Nanobody swaps against a Brevundimonas nucleotidyl transferase domain protein

The surface covered by this nanobody ran from a largely hydrophobic helical face, with acidic residues at one end, to the exposed edge of a neighbouring strand. It belonged to a polymerase nucleotidyl transferase domain-containing protein from Brevundimonas, of which the sequence below may be a single domain. All structures and outcomes here were computed predictions, and none was tested in the laboratory.

Target sequence: MDRPQTLLDQALAAVREERPTARALGVELIGIVGSVARGEARADSDVDIVYDVVGRPTLFDLGAIVVELEDRLGRPVDLIGREAMKPDRWAYMGRDLVVA

Starting nanobody: QVQLQESGGGLVQAGGSLRLSCAASRSLGEKHHLNWYRQPPGMQRELVATIDDDGITQYADSVKGRFTISRDRARNTVYLQMNSLKPEDTGVYYCNALLMDLEQFSVSSYWGQGTQVTVSS

In silico complex, binder last:
């Protein structure tokens, strides 16, 4: 029963584990988009993680969340704020969303 | 993509000083934080100092009053002046940039390779 975890599986787990800490900083981590969500990630692909603002996080707070997620995943992470994104772009990008 | 290159590390006696530099491969844009982290032997990496795009600085309590972060925007370089060094300041020092992409509204983190600082008693 020991199948290899996919990068998507790992990313979803990292989001779930970080969610309480992020929420304390005013950030709600939602899920994964991009090449990882589509199963198209390469060895050098970033993990694109979607968030909403539920408080008043600073850029430093967002950066701390990025760094922790990178430590958990061993690869680069981008945090993507869907609420600030133009609706047309989110309608397109969000089609890949895998909610954690 | 941003590439960061640290320099200025070395061996120094307690009470001495070092100045670390970190050169960025390009301008960092309007919204960013530049950070220095350090990783002491056998320990987790810890934040040392930060400077934001407005020039506002913050420091870990353990280095406050001894370390100064600054930058030269023309050279795309951030500095860490480390004075009154103690053996507990020993570790690998990493430059880190947090960038917000205003078109995609994303936050990304970039790291240098690190520079060794060793403070002997």
């Amino acid at each position: 029963m020991d199948r290899p975890q996919t990068l998507l599986d790992q990313a979803l787990a990292a989001v779930r584990e970080e969610r309480p800490t992020a929420r304390a900083l005013g950030v709600e981590l939602i899920g994964i988009v991009g090449s990882v969500a589509r199963g198209e990630a390469r060895a050098d692909s970033d993990v694109d993680i979607v968030y909403d603002v539920v408080g008043r996080p600073t850029l430093f707070d967002l950066g701390a969340i990025v760094v922790e997620l990178e430590d958990r995943l061993g690869r680069p992470v981008d945090l993507i704020g869907r609420e600030a994104m133009k609706p047309d772009r989110w309608a397109y990008m969000g089609r890949d969303l895998v909610v954690a | 993509q941003v590439q960061l290159q640290e320099s200025g590390g070395g061996l120094v006696q307690a009470g001495g000083s070092l100045r670390l530099s970190c050169a960025a491969s390009r301008s960092l844009g309007e919204k960013h934080h530049l950070n220095w982290y350090r990783q002491p032997p056998g320990m987790q990496r810890e934040l040392v100092a930060t400077i934001d795009d407005d020039g506002i600085t913050q420091y870990a309590d353990s280095v406050k009053g001894r370390f100064t972060i600054s930058r030269d925007r023309a050279r795309n370089t951030v500095y860490l002046q480390m004075n009154s060094l103690k053996p507990e300041d020993t570790g690998v020092y990493y430059c880190n940039a947090l960038l917000m992409d205003l078109e995609q509204f994303s936050v990304s983190s970039y790291w240098g390779q690190g520079t060794q600082v060793t403070v002997s008693s």

Residues were numbered sequentially along each chain, not by an antibody scheme. At the start, the binder's CDR3 made most of the contacts: L98, M100 and V107 lay against the helical face, while the stretch from F105 to S108 followed the target strand. H33 of CDR1 and the framework residues R45, L47 and W111 also met the helical face. Each round made one swap in the baseline, meaning the best design up to that point.

Round 1 tried D52N in CDR2, and the design scored level with the baseline. Neither the aspartate nor the asparagine kept a steady contact with the target, so removing the charge probably had little to act on. D52 stayed.

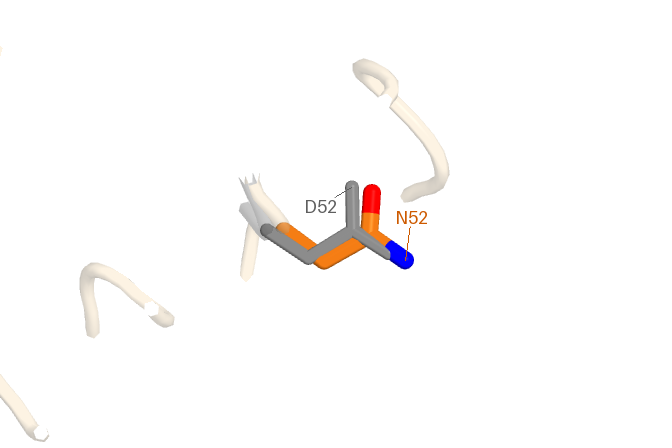
D52N is shown with the old side chain in gray and the new one in orange; target residues, blue in close-ups, were too distant to be drawn here. These views use one predicted model apiece and draw its polar contacts as dashes; the description keeps to bonds found in a majority of the models.

In round 2, Q104T in CDR3 was predicted to stabilize the complex. Threonine rested against target R89, as glutamine had. Elsewhere, binder K31 came to touch target L59, while binder F105 lost its backbone hydrogen bond with target G81 and binder S106 lost contact with target I80. A shorter, less flexible side chain may have suited the loop, but the contacts did not clearly explain the gain. T104 entered the baseline.

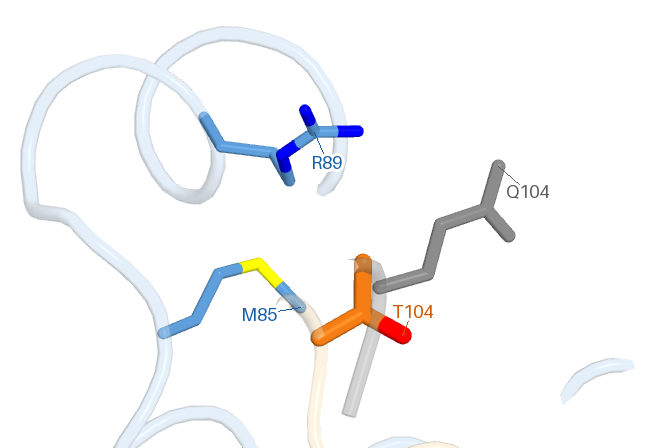
Q104T is shown beside target M85 and R89.

Round 3 made L98I in CDR3, and the modelled interface improved greatly. Leucine had lain over target G63, where the lack of a side chain leaves room on the helix surface. Isoleucine kept that contact and also reached target L59. The two residues are the same size and both hydrophobic, so the gain probably came from shape, with isoleucine's branch near the backbone fitting this patch more closely. I98 was carried forward with T104.

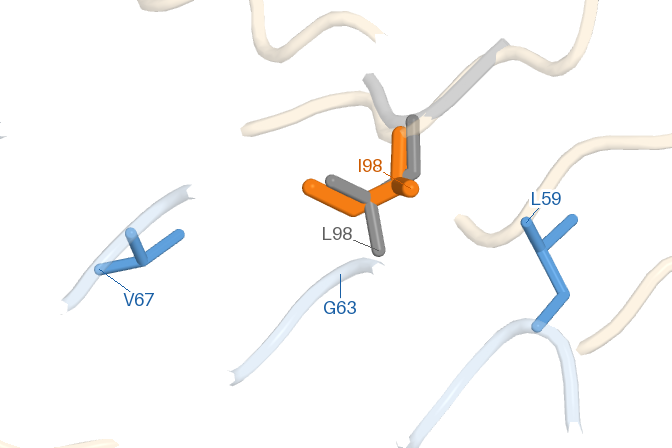
L98I is shown with target L59, G63 and V67.

With S108D in CDR3, round 4 gave weaker predicted binding. Serine had formed a hydrogen bond to target D78, whereas aspartate put a negative charge next to that same acidic side chain. Repulsion in place of a hydrogen bond was the likely cause, and a new contact between binder Y37 and target V67 did not make up for it. The swap was dropped.

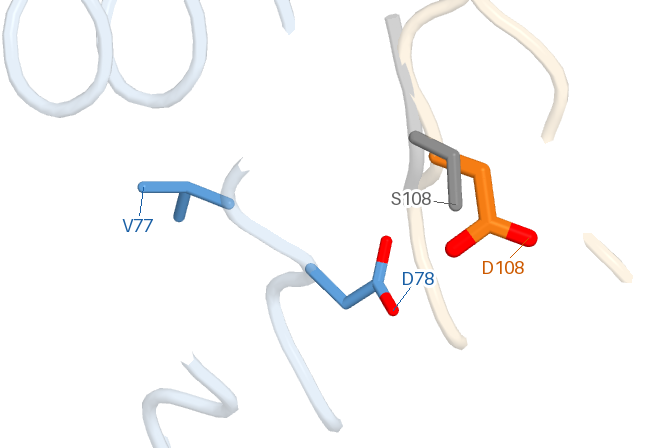
S108D appears next to target V77 and D78.

Round 5 tested V107F in CDR3, which scored far below the baseline. Valine had joined the two parts of the site, its side chain nestling among target L59, L62 and V66 while its backbone hydrogen-bonded to that of target L79. Phenylalanine kept the backbone bond and the two leucines but exchanged V66 for target Y51.

The neighbours changed too. Binder I98 and M100 both lost target L59, and the backbone of binder F105 switched its hydrogen bond from target Y51 to G81. Binder Y37 and Q58 gained contacts with target V67 and F60, respectively. The ring seemed too large for the space, disturbing the hydrophobic cluster around L59. V107 was retained.

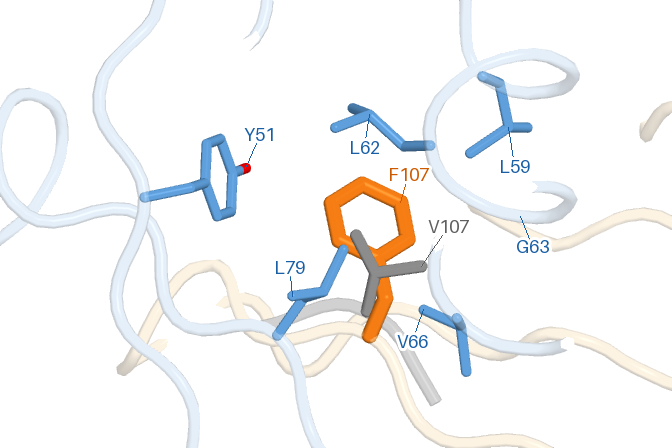
V107F is drawn among target Y51, L59, L62, V66 and L79.

Round 6 introduced S108R, and predicted binding was essentially unchanged. Arginine gave up serine's hydrogen bond to target D78 but lay against that residue and formed a salt bridge with target D46. Binder S106 picked up a hydrogen bond to D78. The positive charge suited these acidic surroundings, yet the new interactions apparently only balanced what was lost, perhaps because a long side chain is costly to hold still. The baseline kept S108.

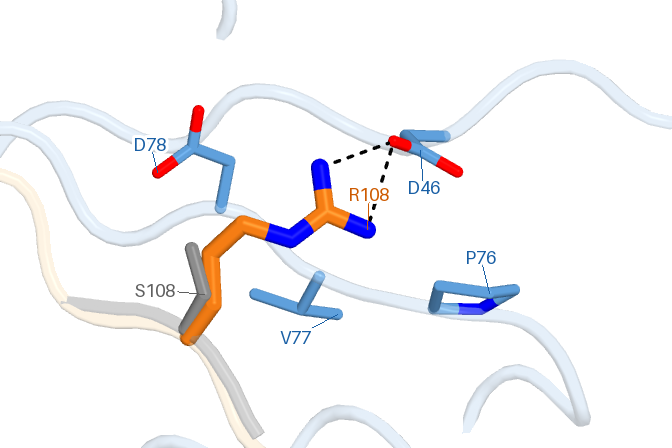
S108R is shown with target D46, P76, V77 and D78.

S109N, the CDR3 swap of round 7, was predicted to destabilize the complex severely. Serine had only grazed target V66, V67 and E70. Asparagine pressed against V66 and hydrogen-bonded to the backbone of target G63, and binder I98 gained target F60, but binder V107 lost its contact with V66. The larger residue may have made its own contacts at the expense of a more valuable neighbour. It was not kept.

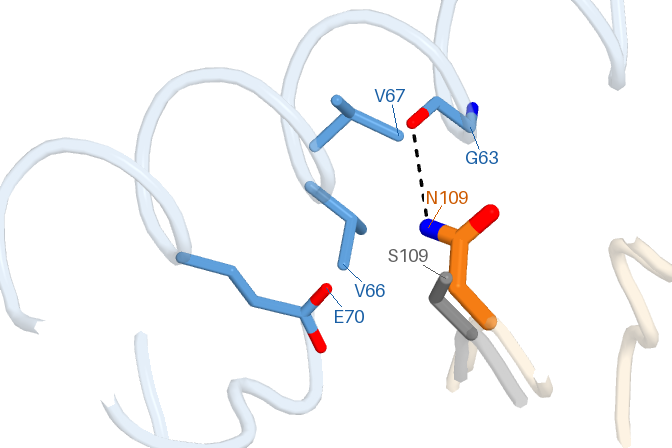
S109N appears alongside target G63, V66, V67 and E70.

In round 8, V107Y scored far below the baseline. The nanobody could not be placed on the target with confidence, so there were no reliable contacts to compare with valine's. Tyrosine was plausibly too bulky for the space among target L59, L62 and V66, as phenylalanine had seemed to be. Valine remained.

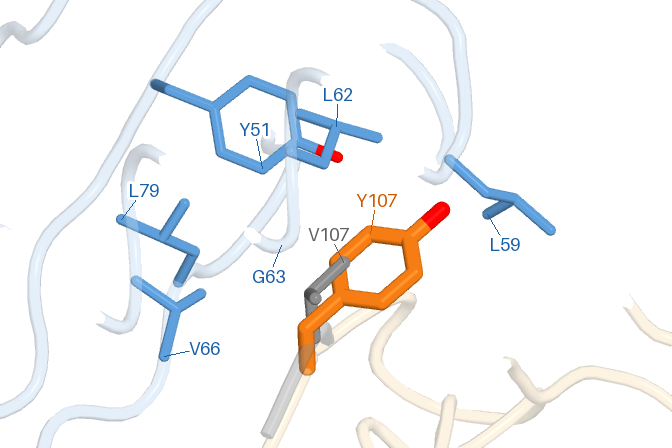
V107Y is shown with target Y51, L59, L62, V66 and L79.

Round 9 made F105Y in CDR3, and the modelled interface neither improved nor deteriorated appreciably. Tyrosine leaned on target A84 just as phenylalanine had, although the backbone hydrogen bond to target Y51 disappeared. The added hydroxyl found no steady partner on the target, and the lost bond appeared to matter little. F105 stayed in the baseline.

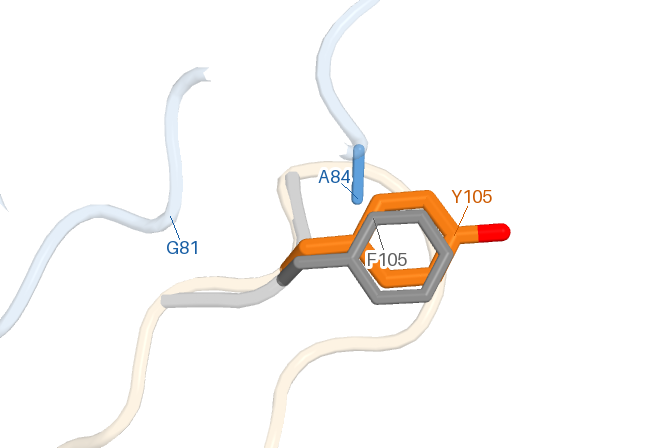
F105Y is drawn near target G81 and A84.

Round 10 tried V107N, and predicted binding became much weaker. Asparagine kept the backbone pairing with target L79 and the contact with L62, and added hydrogen bonds to target Y51 and the L79 backbone. However, it no longer reached target L59 or V66. The surrounding changes matched those of V107F, including the loss of L59 by binder I98 and M100. Since asparagine is close to valine in size, this suggested that the position needed hydrophobic character as well as compactness, and that extra hydrogen bonds were no substitute. The swap was discarded.

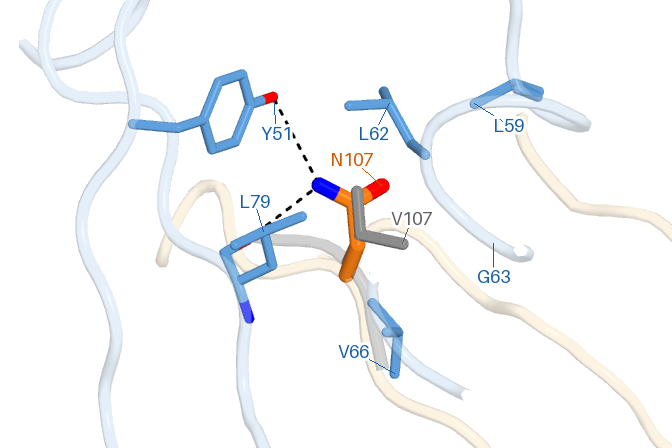
V107N appears among target Y51, L59, L62, V66 and L79.

With I98G in round 11, the modelled interface deteriorated sharply. Isoleucine had covered target L59 and G63, while glycine made only a faint contact with L59. Removing the side chain probably left a gap over the helix and may also have loosened the base of CDR3. Together with round 3, this pointed to a need for both hydrophobic bulk and a particular shape. I98 was retained.

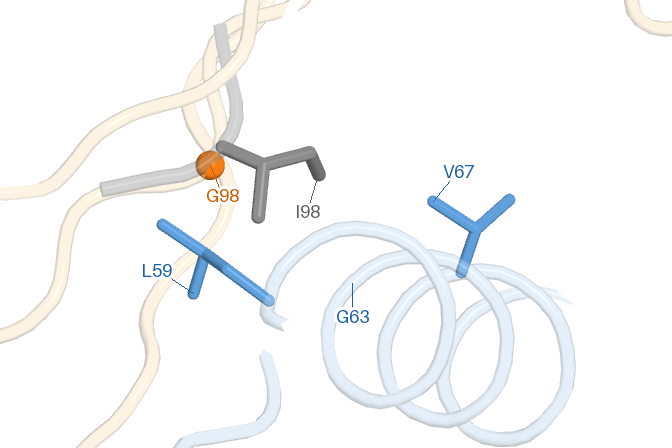
I98G is shown beside target L59, G63 and V67.

Round 12 tested T104S, which scored about the same as the baseline. Where threonine had rested on target R89, serine merely brushed target G81, M85 and R89, and binder F105 lost its backbone hydrogen bond to target Y51. Close contact with R89 therefore seemed dispensable, and the earlier gain over glutamine may have reflected a preference for a short side chain. T104 stayed.

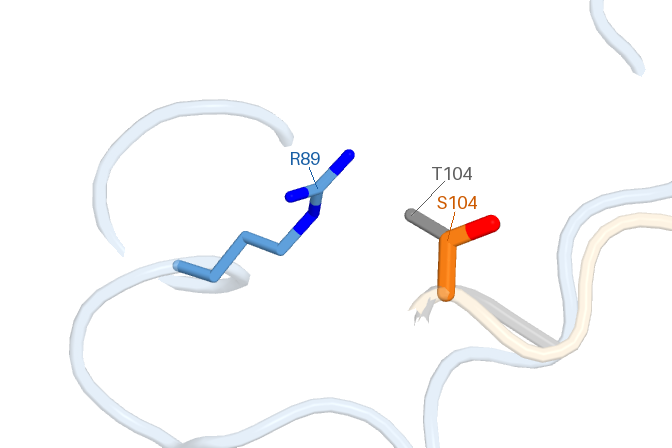
T104S is drawn with target R89.

F105L in round 13 left predicted binding about where it was. Leucine took over the ring's contact with target A84, the backbone bond to target Y51 was lost, and binder Y37 came against target V67. An aromatic ring was apparently not needed to cover the small alanine side chain. The baseline was unchanged.

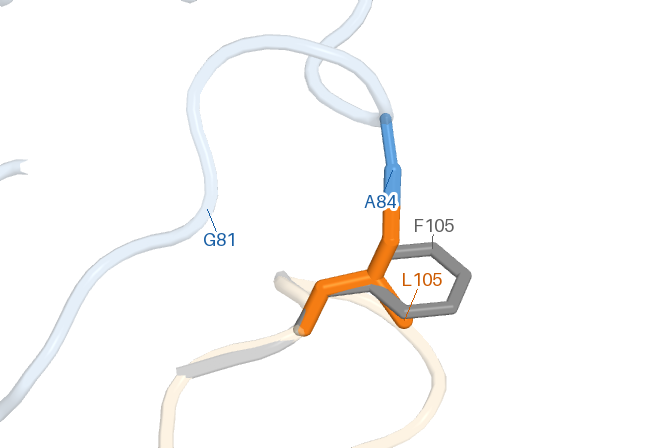
F105L appears next to target G81 and A84.

Round 14 made F105M, with no appreciable effect on the predicted stability of the complex. Methionine also sat against target A84 without the backbone bond to target Y51. Aromatic, branched and flexible side chains had now fared alike here, suggesting a loose hydrophobic contact with little demand on shape. Phenylalanine was kept.

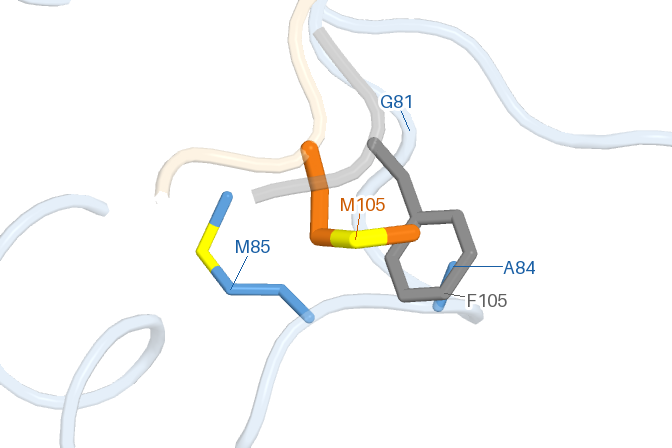
F105M is shown near target G81, A84 and M85.

In round 15, S109Y was predicted to destabilize the complex substantially. In place of serine's glancing contacts, tyrosine spread over target G63, V66 and V67, and binder W111 lost its hold on V67. A new salt bridge between binder E103 and target R89 did not compensate. As with asparagine, a larger residue here seemed to crowd a neighbour off the helix, so serine's value probably lay in its small size. S109 remained.

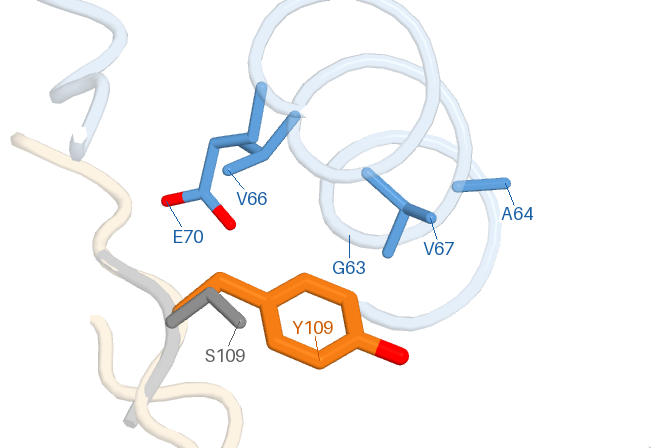
S109Y is drawn with target G63, A64, V66, V67 and E70.

Round 16 introduced H33V in CDR1, and predicted binding was stronger. Histidine and valine both lay against target L59 and F60, so a change of partners could not explain the gain. A compact nonpolar side chain may simply have matched leucine and phenylalanine better than the polar histidine ring did. V33 was adopted.

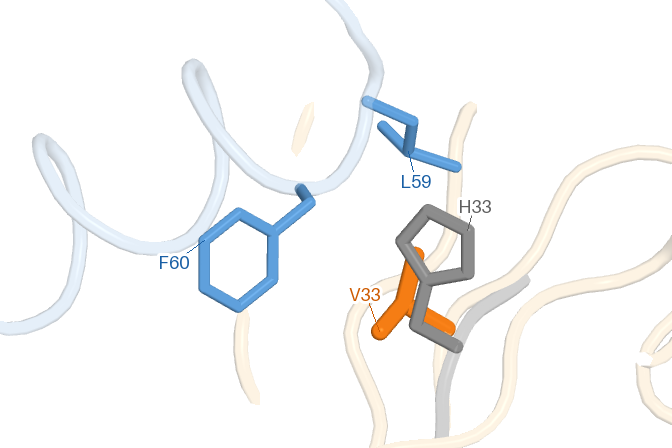
H33V is shown beside target L59 and F60.

The best design overall was H33V+L98I+Q104T. It scored far above the starting nanobody, and its interface was predicted with confidence.

Final nanobody: QVQLQESGGGLVQAGGSLRLSCAASRSLGEKHVLNWYRQPPGMQRELVATIDDDGITQYADSVKGRFTISRDRARNTVYLQMNSLKPEDTGVYYCNAILMDLETFSVSSYWGQGTQVTVSS

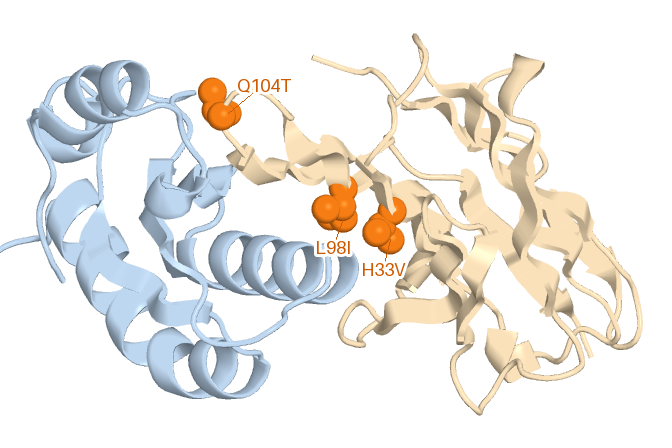
The whole final complex is shown with the target in pale blue, the binder in pale orange and the side chains of H33V+L98I+Q104T as orange spheres.

Taken together, the predictions favored compact, branched hydrophobic side chains around target L59: valine at binder position 33, isoleucine at 98 and valine at 107, whose backbone also paired with target L79. Around them, binder M100 touched target L59, binder L47 and T50 covered target F60, binder W111 met target V67 and E70, and binder R45 formed a salt bridge with target D71. These supporting positions were never varied, so their preferences remained unknown.

The rest of CDR3 that was varied allowed more choice at three positions. The predictions favored a short threonine or serine at 104, accepted phenylalanine, tyrosine, leucine or methionine at 105, and took either serine or arginine at 108. They disfavored a negative charge at 108 beside target D78, an aromatic or polar residue at 107, removal of the side chain at 98, and enlargement of the serine at 109. At 107 and 109, new contacts were not worth having when they cost the existing hydrophobic fit against the helical face.